# Designing a minibinder for an Mrr domain protein

The target is a type IV restriction endonuclease Mrr domain-containing protein from Nitrososphaerota.

Target sequence: MDSSISIPDEHKGLVRKLMEHFESMGLIVTCACSGYVDCEKVKIFEPDVRARDVNQELDYIGEAKTCGNINNQYTKQQFQEFANKVMTSGKSIGKDVPFYIIISKGCESELHQVLIELGLENRKNIHII

Starting binder sequence: NSEEERVEQMIRIVRFILKILRRIQKKKMSGEEREELEEIESLLEELLEALEAGEFEEARRILEEMRRLAKKMGKNLFLLKRNIEFLIKEFLN

In silico complex, binder last:
């Protein structure tokens, strides 16, 4: 029996998992897409999730990508900006902002290839979940 | 000492949640959602005062009330509900 329920899209499910991951790390999630508080942009790009370690005063950025949205110019520019974000104040001034990427299963190789193309494959602040 | 650091951590978290809540209040919402936010805001302000005064039994009472209210919060306040649950976990640890 088909029911008229709002079907959660794949991206929304990934965002929720990303929020849960940040929370499991002891971080407070400060904004999320579809979470009623828009995230402050990095340049022109709005992260899907931001979180904060309130004790270290360190921001975290998270982005969710479905497989069809990994290898394109918008995503590449977005990844470059998020990966290069640096703390400008507080106890963690000068530290790279940890950047977490969550993707749909089955496209890990595509993500890796994009990161290689961007020169980001060895970045210590990038974490794939 | 670690107890003083823990209290300061809690104060920072409460202040941060108040900041988030006040940003949410600037958005369009139903009258019911606004009343829920005002009730939680009042409790967060009371919690902050209790923590700053070292009144930890009062802080616990306020957190239990916030837990009860968070269970009733609508879907549209999902992020705030999660932030309240985070705060409660941090207090109990």
């Amino acid at each position: 029996m088909d029911s008229s329920i709002s079907i959660p899209d794949e991206h929304k499910g990934l965002v929720r998992k990303l929020m849960e991951h940040f929370e499991s790390m002891g971080l407070i999630v400060t904004c999320a897409c579809s979470g009623y508080v828009d995230c402050e942009k990095v340049k022109i790009f709005e992260p899907d999730v931001r979180a904060r370690d309130v004790n270290q005063e360190l921001d975290y950025i998270g982005e969710a990508k479905t497989c069809g949205n990994i290898n394109n110019q918008y995503t590449k520019q977005q990844f470059q900006e998020f990966a290069n974000k640096v703390m400008t104040s507080g106890k963690s001034i000068g530290k790279d902002v940890p950047f977490y990427i969550i993707i749909s299963k089955g496209c890990e190789s595509e993500l890796h290839q994009v990161l290689i193309e961007l020169g980001l494959e060895n970045r210590k602040n990038i974490h794939i979940i | 000492n670690s107890e003083e650091e823990r209290v300061e951590q809690m104060i920072r978290i409460v202040r941060f949640i108040l900041k988030i809540l006040r940003r949410i209040q600037k958005k369009k919402m139903s009258g019911e959602e606004r009343e829920e936010l005002e009730e939680i805001e009042s409790l967060l302000e009371e919690l902050l005062e209790a923590l700053e005064a070292g009144e930890f039994e009062e802080a616990r009472r306020i957190l239990e009330e916030m837990r009860r209210l968070a269970k009733k919060m609508g879907k549209n306040l999902f992020l705030l509900k999660r932030n309240i649950e985070f705060l409660i976990k941090e207090f109990l640890n």

Every structure and every change in binding described here is computed, not measured.

## Variant 1

Problem: True or false: F16Q/N83F strengthens predicted binding.

Solution: False; predicted binding gets weaker, so the starting binder remains the working design. Binder Phe16 lies against target Ile28, Thr30 and Arg52, and binder Asn83 also meets Ile28. The variant cannot be placed reliably, so lost aromatic packing at 16 and crowding at 83 are only possible explanations.

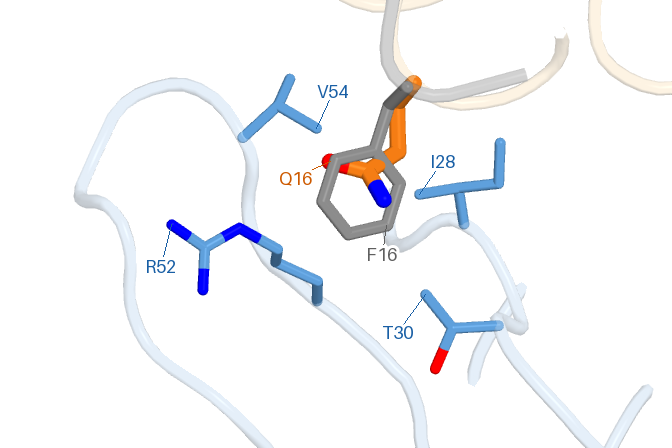
F16Q near target Ile28, Thr30, Arg52 and Val54, with the old side chain gray, the new one orange and target residues blue. Dashes in these pictures mark polar contacts in a single prediction; the text follows the consensus of the predictions, so the two can differ.

## Variant 2

Problem: After K75V/L79E, does predicted binding go down?

Solution: Yes, sharply. Binder Lys75 only grazes target Tyr36, but binder Leu79 rests on target Val29, Cys31 and Val37. The new pose is uncertain, though a charged glutamate plausibly suits this nonpolar patch poorly.

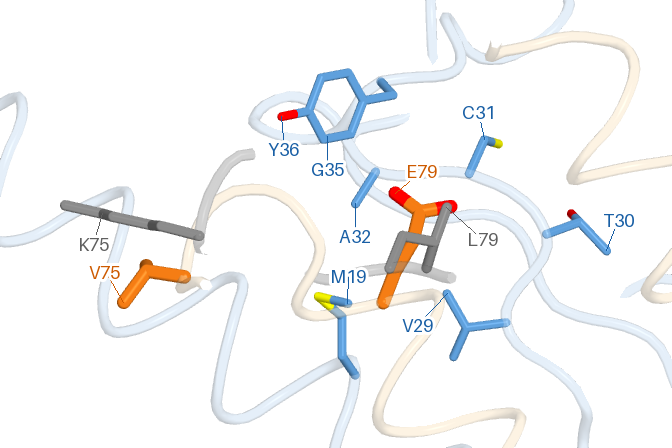
L79E and K75V near target Val29, Cys31 and Tyr36.

## Variant 3

Problem: Pick the word for R23S/F86Y's predicted binding: stronger or weaker?

Solution: Weaker. Binder Arg23 brushes target Val37 and Asp38, while binder Phe86 covers target Gly26, Leu27 and Ile28. Without a dependable pose for the variant, the contacts cannot say which change hurts.

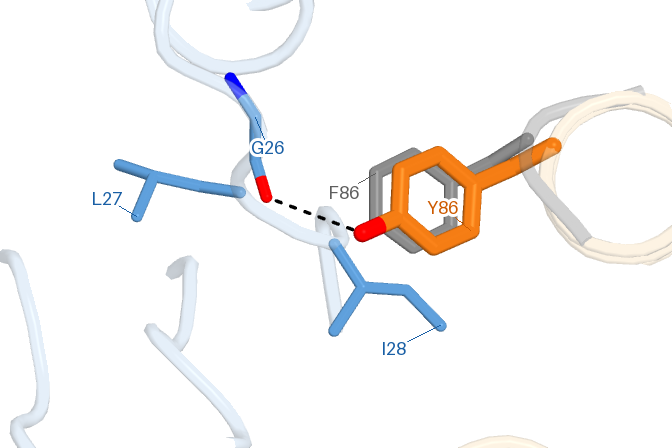
F86Y near target Gly26, Leu27 and Ile28.

## Variant 4

Problem: Is R82I predicted to disrupt association with the target?

Solution: No, predicted association is about the same, and the change is not kept. Binder Arg82 forms a salt bridge with target Glu23 but sits near the like-charged target Arg16. Isoleucine gives up both and leans on target Met19, Glu20 and Glu23, so gains and losses may cancel.

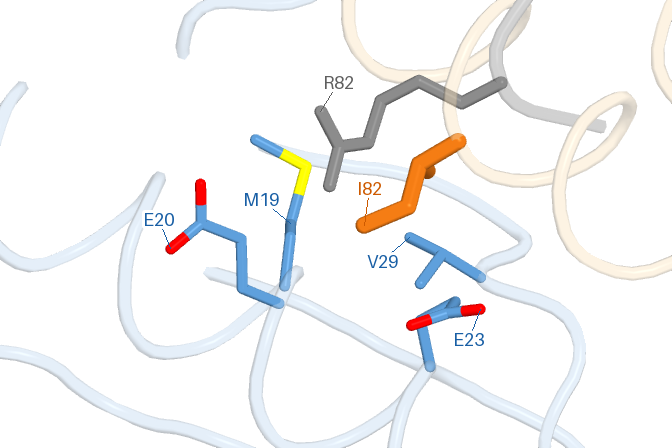
R82I near target Met19, Glu20 and Glu23.

## Variant 5

Problem: True or false: Q9T/K75G/N83Q strengthens predicted binding.

Solution: False; it is essentially unchanged, and the starting binder stays. Binder Thr9 hydrogen-bonds to target Asn55, and binder Gln83 adds hydrogen bonds to target Tyr36 and the Val29 backbone. Meanwhile, binder Gly75 loses a faint touch on Tyr36, and binder Leu79 leaves target Val37. New hydrogen bonds need not bring a net gain.

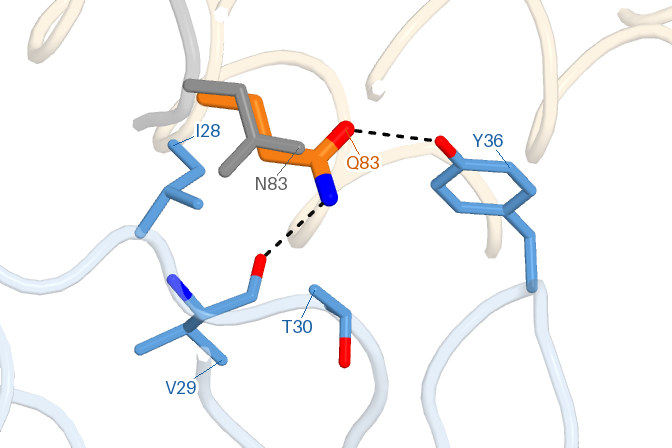
N83Q near target Ile28, Val29 and Tyr36.

## Variant 6

Problem: Does F78R lower predicted binding?

Solution: No, it rises greatly, and this becomes the working design. Binder Phe78 lies against target Arg16 and Met19. Arginine instead reaches a target loop, hydrogen-bonding to the backbone of Ser34 and Gly35 and resting on Tyr36. Its long side chain, tipped with hydrogen-bond donors, seems well suited to exposed backbone carbonyls. Binder Arg82 also settles against target Met19 and Glu23, away from the repulsion of Arg16.

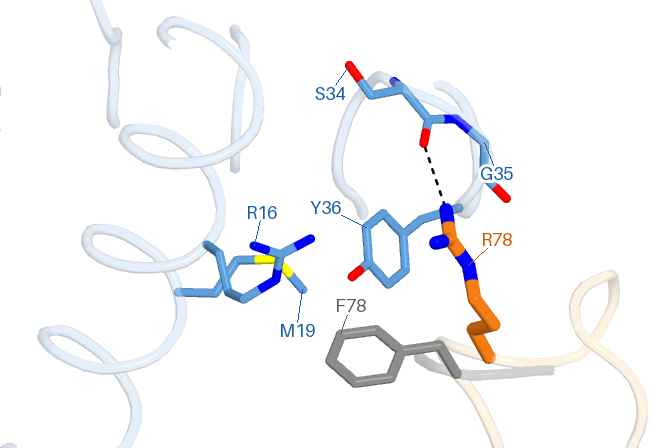
F78R near target Arg16, Met19, Ser34, Gly35 and Tyr36.

## Variant 7

Problem: Is M10F/R23K/F86H predicted to bind more strongly or more weakly?

Solution: More strongly, and all three changes carry forward. Binder His86 keeps phenylalanine's contacts with target Glu23 and Gly26, gives up Ile28 and hydrogen-bonds to the Leu27 backbone. Binder Ile13 now meets target Ile28 and Val54. Binder Phe10 and Lys23 make no lasting target contact, but the credit cannot be given to histidine alone.

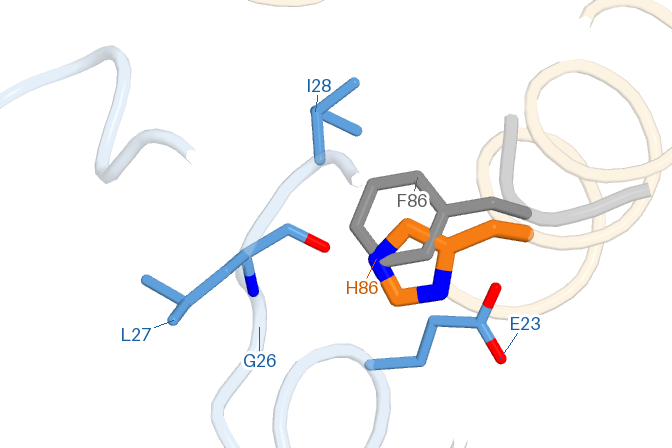
F86H near target Glu23, Gly26, Leu27 and Ile28.

## Variant 8

Problem: Does H86N disrupt the predicted association?

Solution: No, it is essentially unaffected, and His86 stays. Binder Asn86 trades histidine's packing and its bond to the target Leu27 backbone for a hydrogen bond to target Glu23. Either polar arrangement appears to serve.

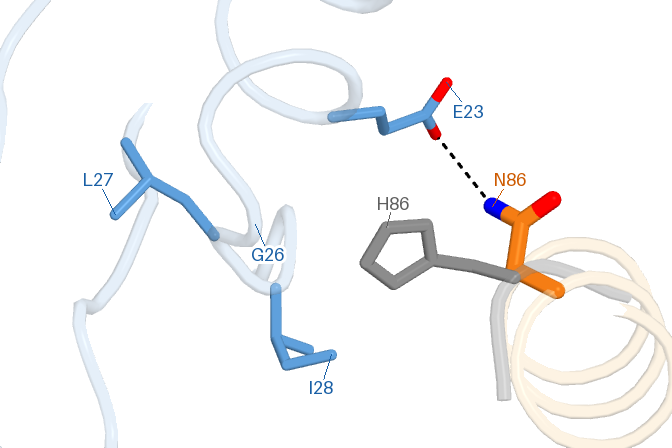
H86N near target Glu23, Gly26 and Leu27.

## Variant 9

Problem: True or false: I13R/R78D/H86N improves predicted binding.

Solution: False; it stays about level, and nothing is kept. Binder Arg13 retains target Ile28 but loses Val54, and binder Asn86 again bonds to target Glu23. Binder Asp78 loses the hydrogen bonds to the target loop yet still rests on its Tyr36. In this combination, at least, neither those bonds nor a positive charge at 78 seems essential.

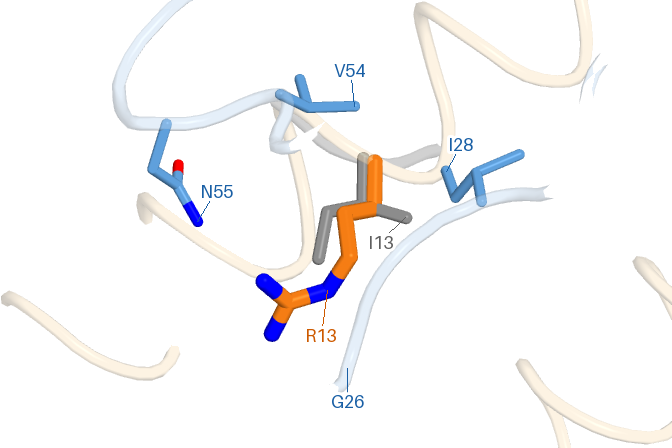
I13R near target Ile28, Val54 and Asn55.

## Variant 10

Problem: With L79I/R82Y/N83H, does predicted binding fall?

Solution: Yes, steeply. Binder Leu79 spans target Val29, Thr30, Tyr36 and Val37, whereas the β-branched isoleucine meets only Cys31. Binder Tyr82 forfeits the salt bridge to target Glu23, although binder His83 keeps the bond to the target Val29 backbone. Binder Arg78 also slips off target Tyr36, suggesting that this whole stretch of helix fits less well.

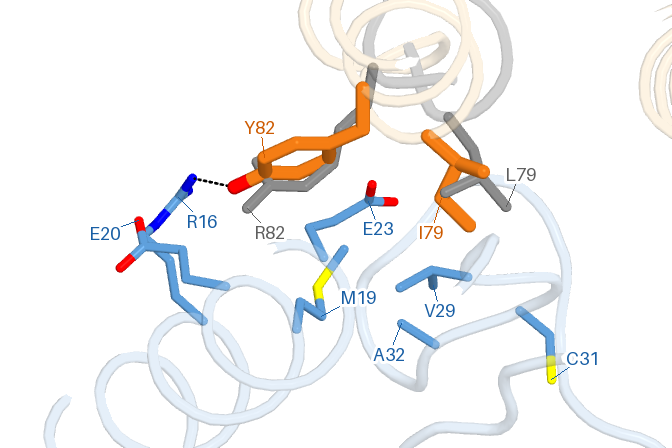
L79I and R82Y near target Met19, Glu23, Val29 and Cys31.

## Variant 11

Problem: Which describes Q9K/R12L/R78Y's predicted binding, stronger or weaker?

Solution: Weaker, by a wide margin. Binder Lys9 still meets target Asn55, but binder Leu12 loses arginine's hydrogen bond to it. Binder Tyr78 abandons the target's Ser34–Tyr36 loop to hydrogen-bond with target Arg16, and binder Arg82 is again near that positive charge. Leaving the loop is a likely cost, though it is not tested alone.

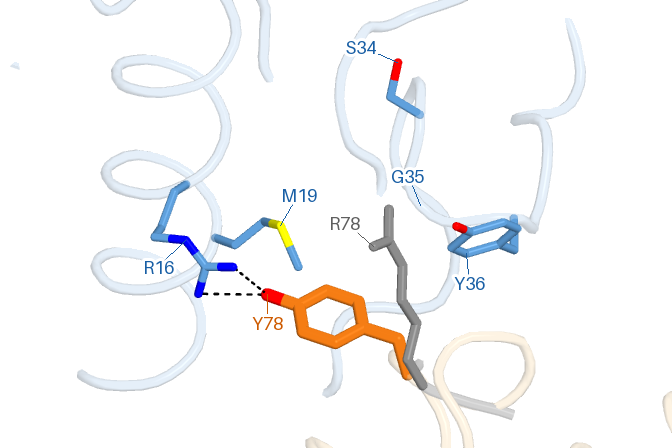
R78Y near target Arg16, Ser34, Gly35 and Tyr36.

## Variant 12

Problem: Is Q9N expected to disrupt association?

Solution: No, predicted association holds steady, and Gln9 stays. The shorter amide still touches target Asn55. Binder Arg12 loses its hydrogen bond to Asn55 at no evident cost, hinting that this bond contributes little.

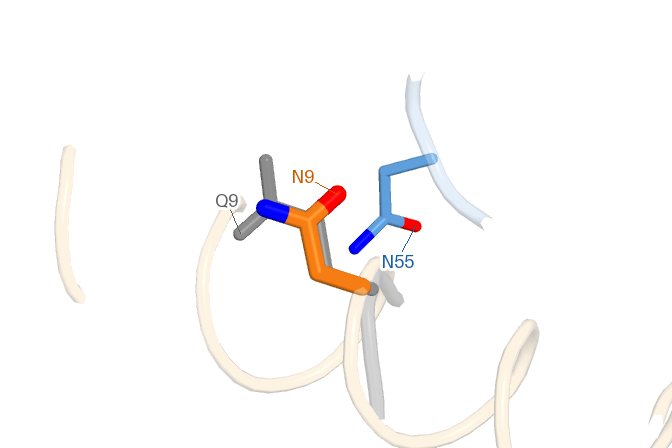
Q9N beside target Asn55.

## Variant 13

Problem: True or false: L79E/N83Y strengthens predicted binding.

Solution: False; it gets much weaker. Binder Glu79 merely skims target Met19, Gly35 and Tyr36, losing leucine's nonpolar contacts, and binder Arg78 comes off Tyr36. Binder Tyr83 keeps the bond to the target Val29 backbone and adds contact with Ile28. As in variant 2, glutamate is a plausible culprit, but it is again paired with another change.

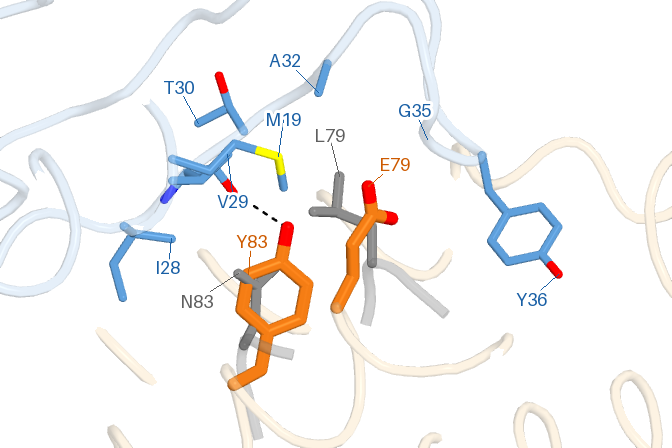
L79E and N83Y near target Ile28, Val29, Gly35 and Tyr36.

## Variant 14

Problem: After R12G/F16V/E52K, does predicted binding drop?

Solution: No, it stays level, and the working design is unchanged. Binder Gly12 cannot bond to target Asn55, and binder Val16 keeps Ile28 while losing target Thr30, Arg52 and Val54. Binder position 52 has no stable target contact either way. Binder Ile20 and Ile24 pick up target Thr30 and Val37, perhaps compensating for the missing ring.

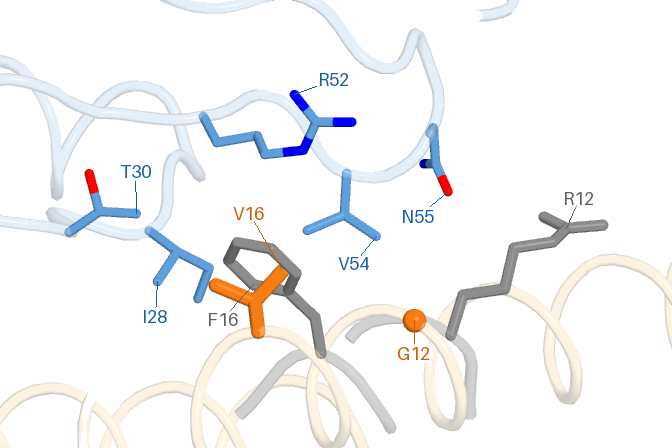
F16V and R12G near target Ile28, Thr30, Arg52, Val54 and Asn55.

## Variant 15

Problem: Choose for Q9T/R78E/R82N: stronger or weaker predicted binding?

Solution: Far weaker. Binder Thr9 gains a hydrogen bond to target Asn55. Binder Glu78 leaves the Tyr36 loop for a salt bridge with target Arg16, while binder Asn82 loses target Met19 and holds Glu23 by a hydrogen bond instead of a salt bridge. Since Asp78 stays on Tyr36 and is tolerated, where this side chain sits may matter more than its charge.

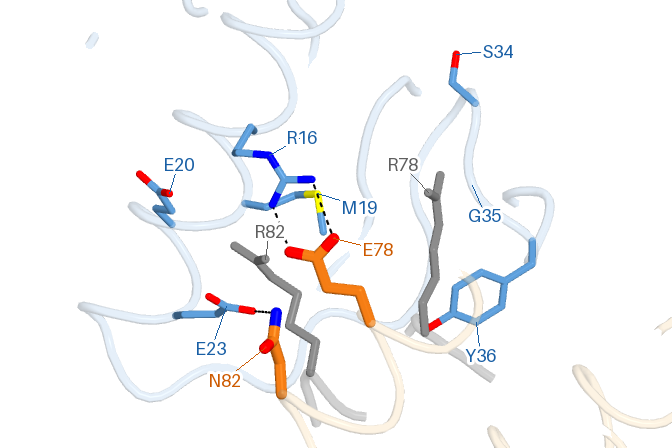
R82N and R78E near target Arg16, Met19, Glu23 and Tyr36.

## Variant 16

Problem: Does L79I/R82H/E90Y disrupt the predicted association?

Solution: Yes, severely. Binder Ile79 keeps target Val29 but shifts toward Cys31 and Ala32, and binder Arg78 again loses target Tyr36. Binder His82 touches target Glu23 without a salt bridge, and binder Tyr90 finds no lasting partner. The echo of variant 10 suggests that shape matters at 79, though both variants also replace Arg82.

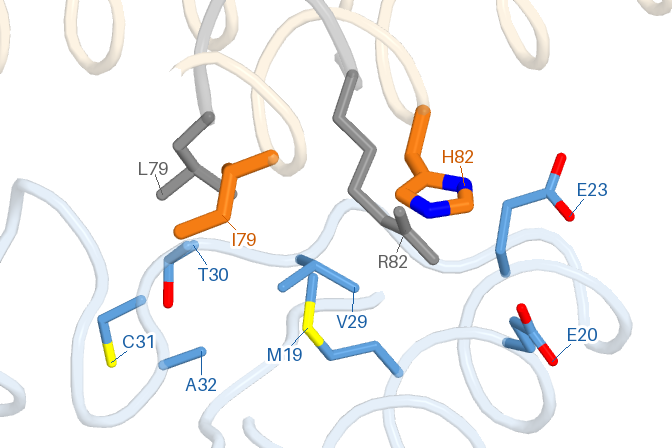
L79I and R82H near target Glu23, Val29, Cys31 and Ala32.

## Variant 17

Problem: True or false: R12G/E90M strengthens predicted binding.

Solution: True, predicted binding improves, and both changes are kept. Binder Gly12 gives up the hydrogen bond to target Asn55 and only grazes Val54. Binder Met90 brushes target Ile28, where glutamate brushes Gly26. These faint contacts do not explain the gain.

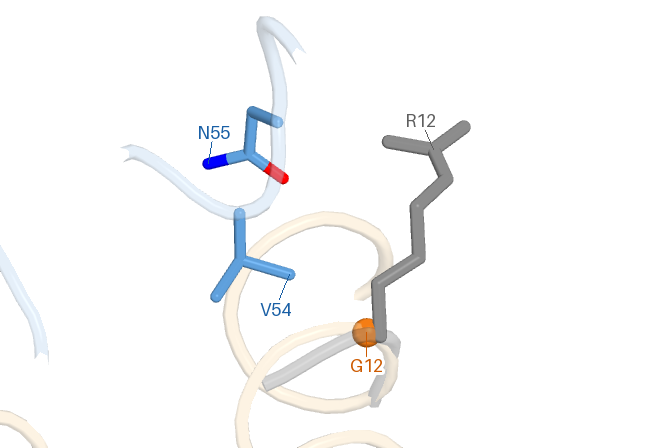
R12G near target Val54 and Asn55.

## What the predictions favor

The best design is variant 17, which carries M10F/R12G/R23K/F78R/F86H/E90M. It has a confidently modelled interface and is predicted to bind far better than the starting binder.

Final binder sequence: NSEEERVEQFIGIVRFILKILRKIQKKKMSGEEREELEEIESLLEELLEALEAGEFEEARRILEEMRRLAKKMGKNLRLLKRNIEHLIKMFLN

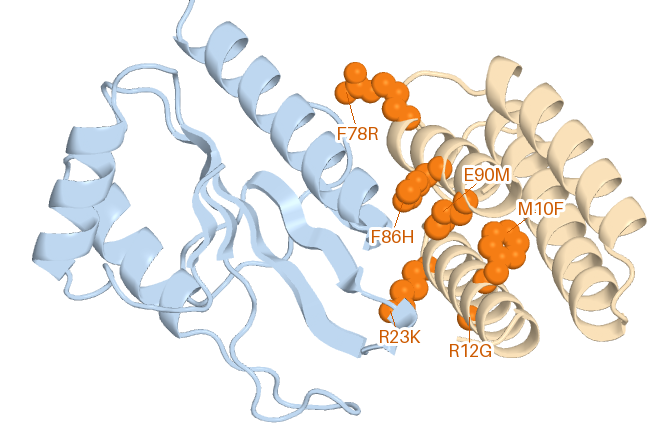
The final complex, with the target pale blue, the binder pale orange and side chains that differ from the start as orange spheres.

The predictions favor an interface carried by the binder's fourth helix. Position 78 should engage the target's Tyr36 loop, and arginine there gives the only gain traced to a single change. Position 79 favors leucine against target Val29, Thr30, Tyr36 and Val37. Arg82 pairs with target Glu23 and rests on Met19, although isoleucine does as well in the starting binder. An amide at 83 can bond to the target Val29 backbone, and histidine or asparagine at 86 suits the surface around target Glu23.

On the binder's first helix, nonpolar Ile13, Phe16 and Ile17 cover target Ile28 and its surroundings, with some room for substitution. Hydrogen bonds to target Asn55 appear optional.

The changes to avoid are glutamate or isoleucine at 79, aromatic rings at 83, and side chains at 78 that turn toward target Arg16. These warnings rest mostly on combined changes, but each recurs among the variants predicted to bind less well.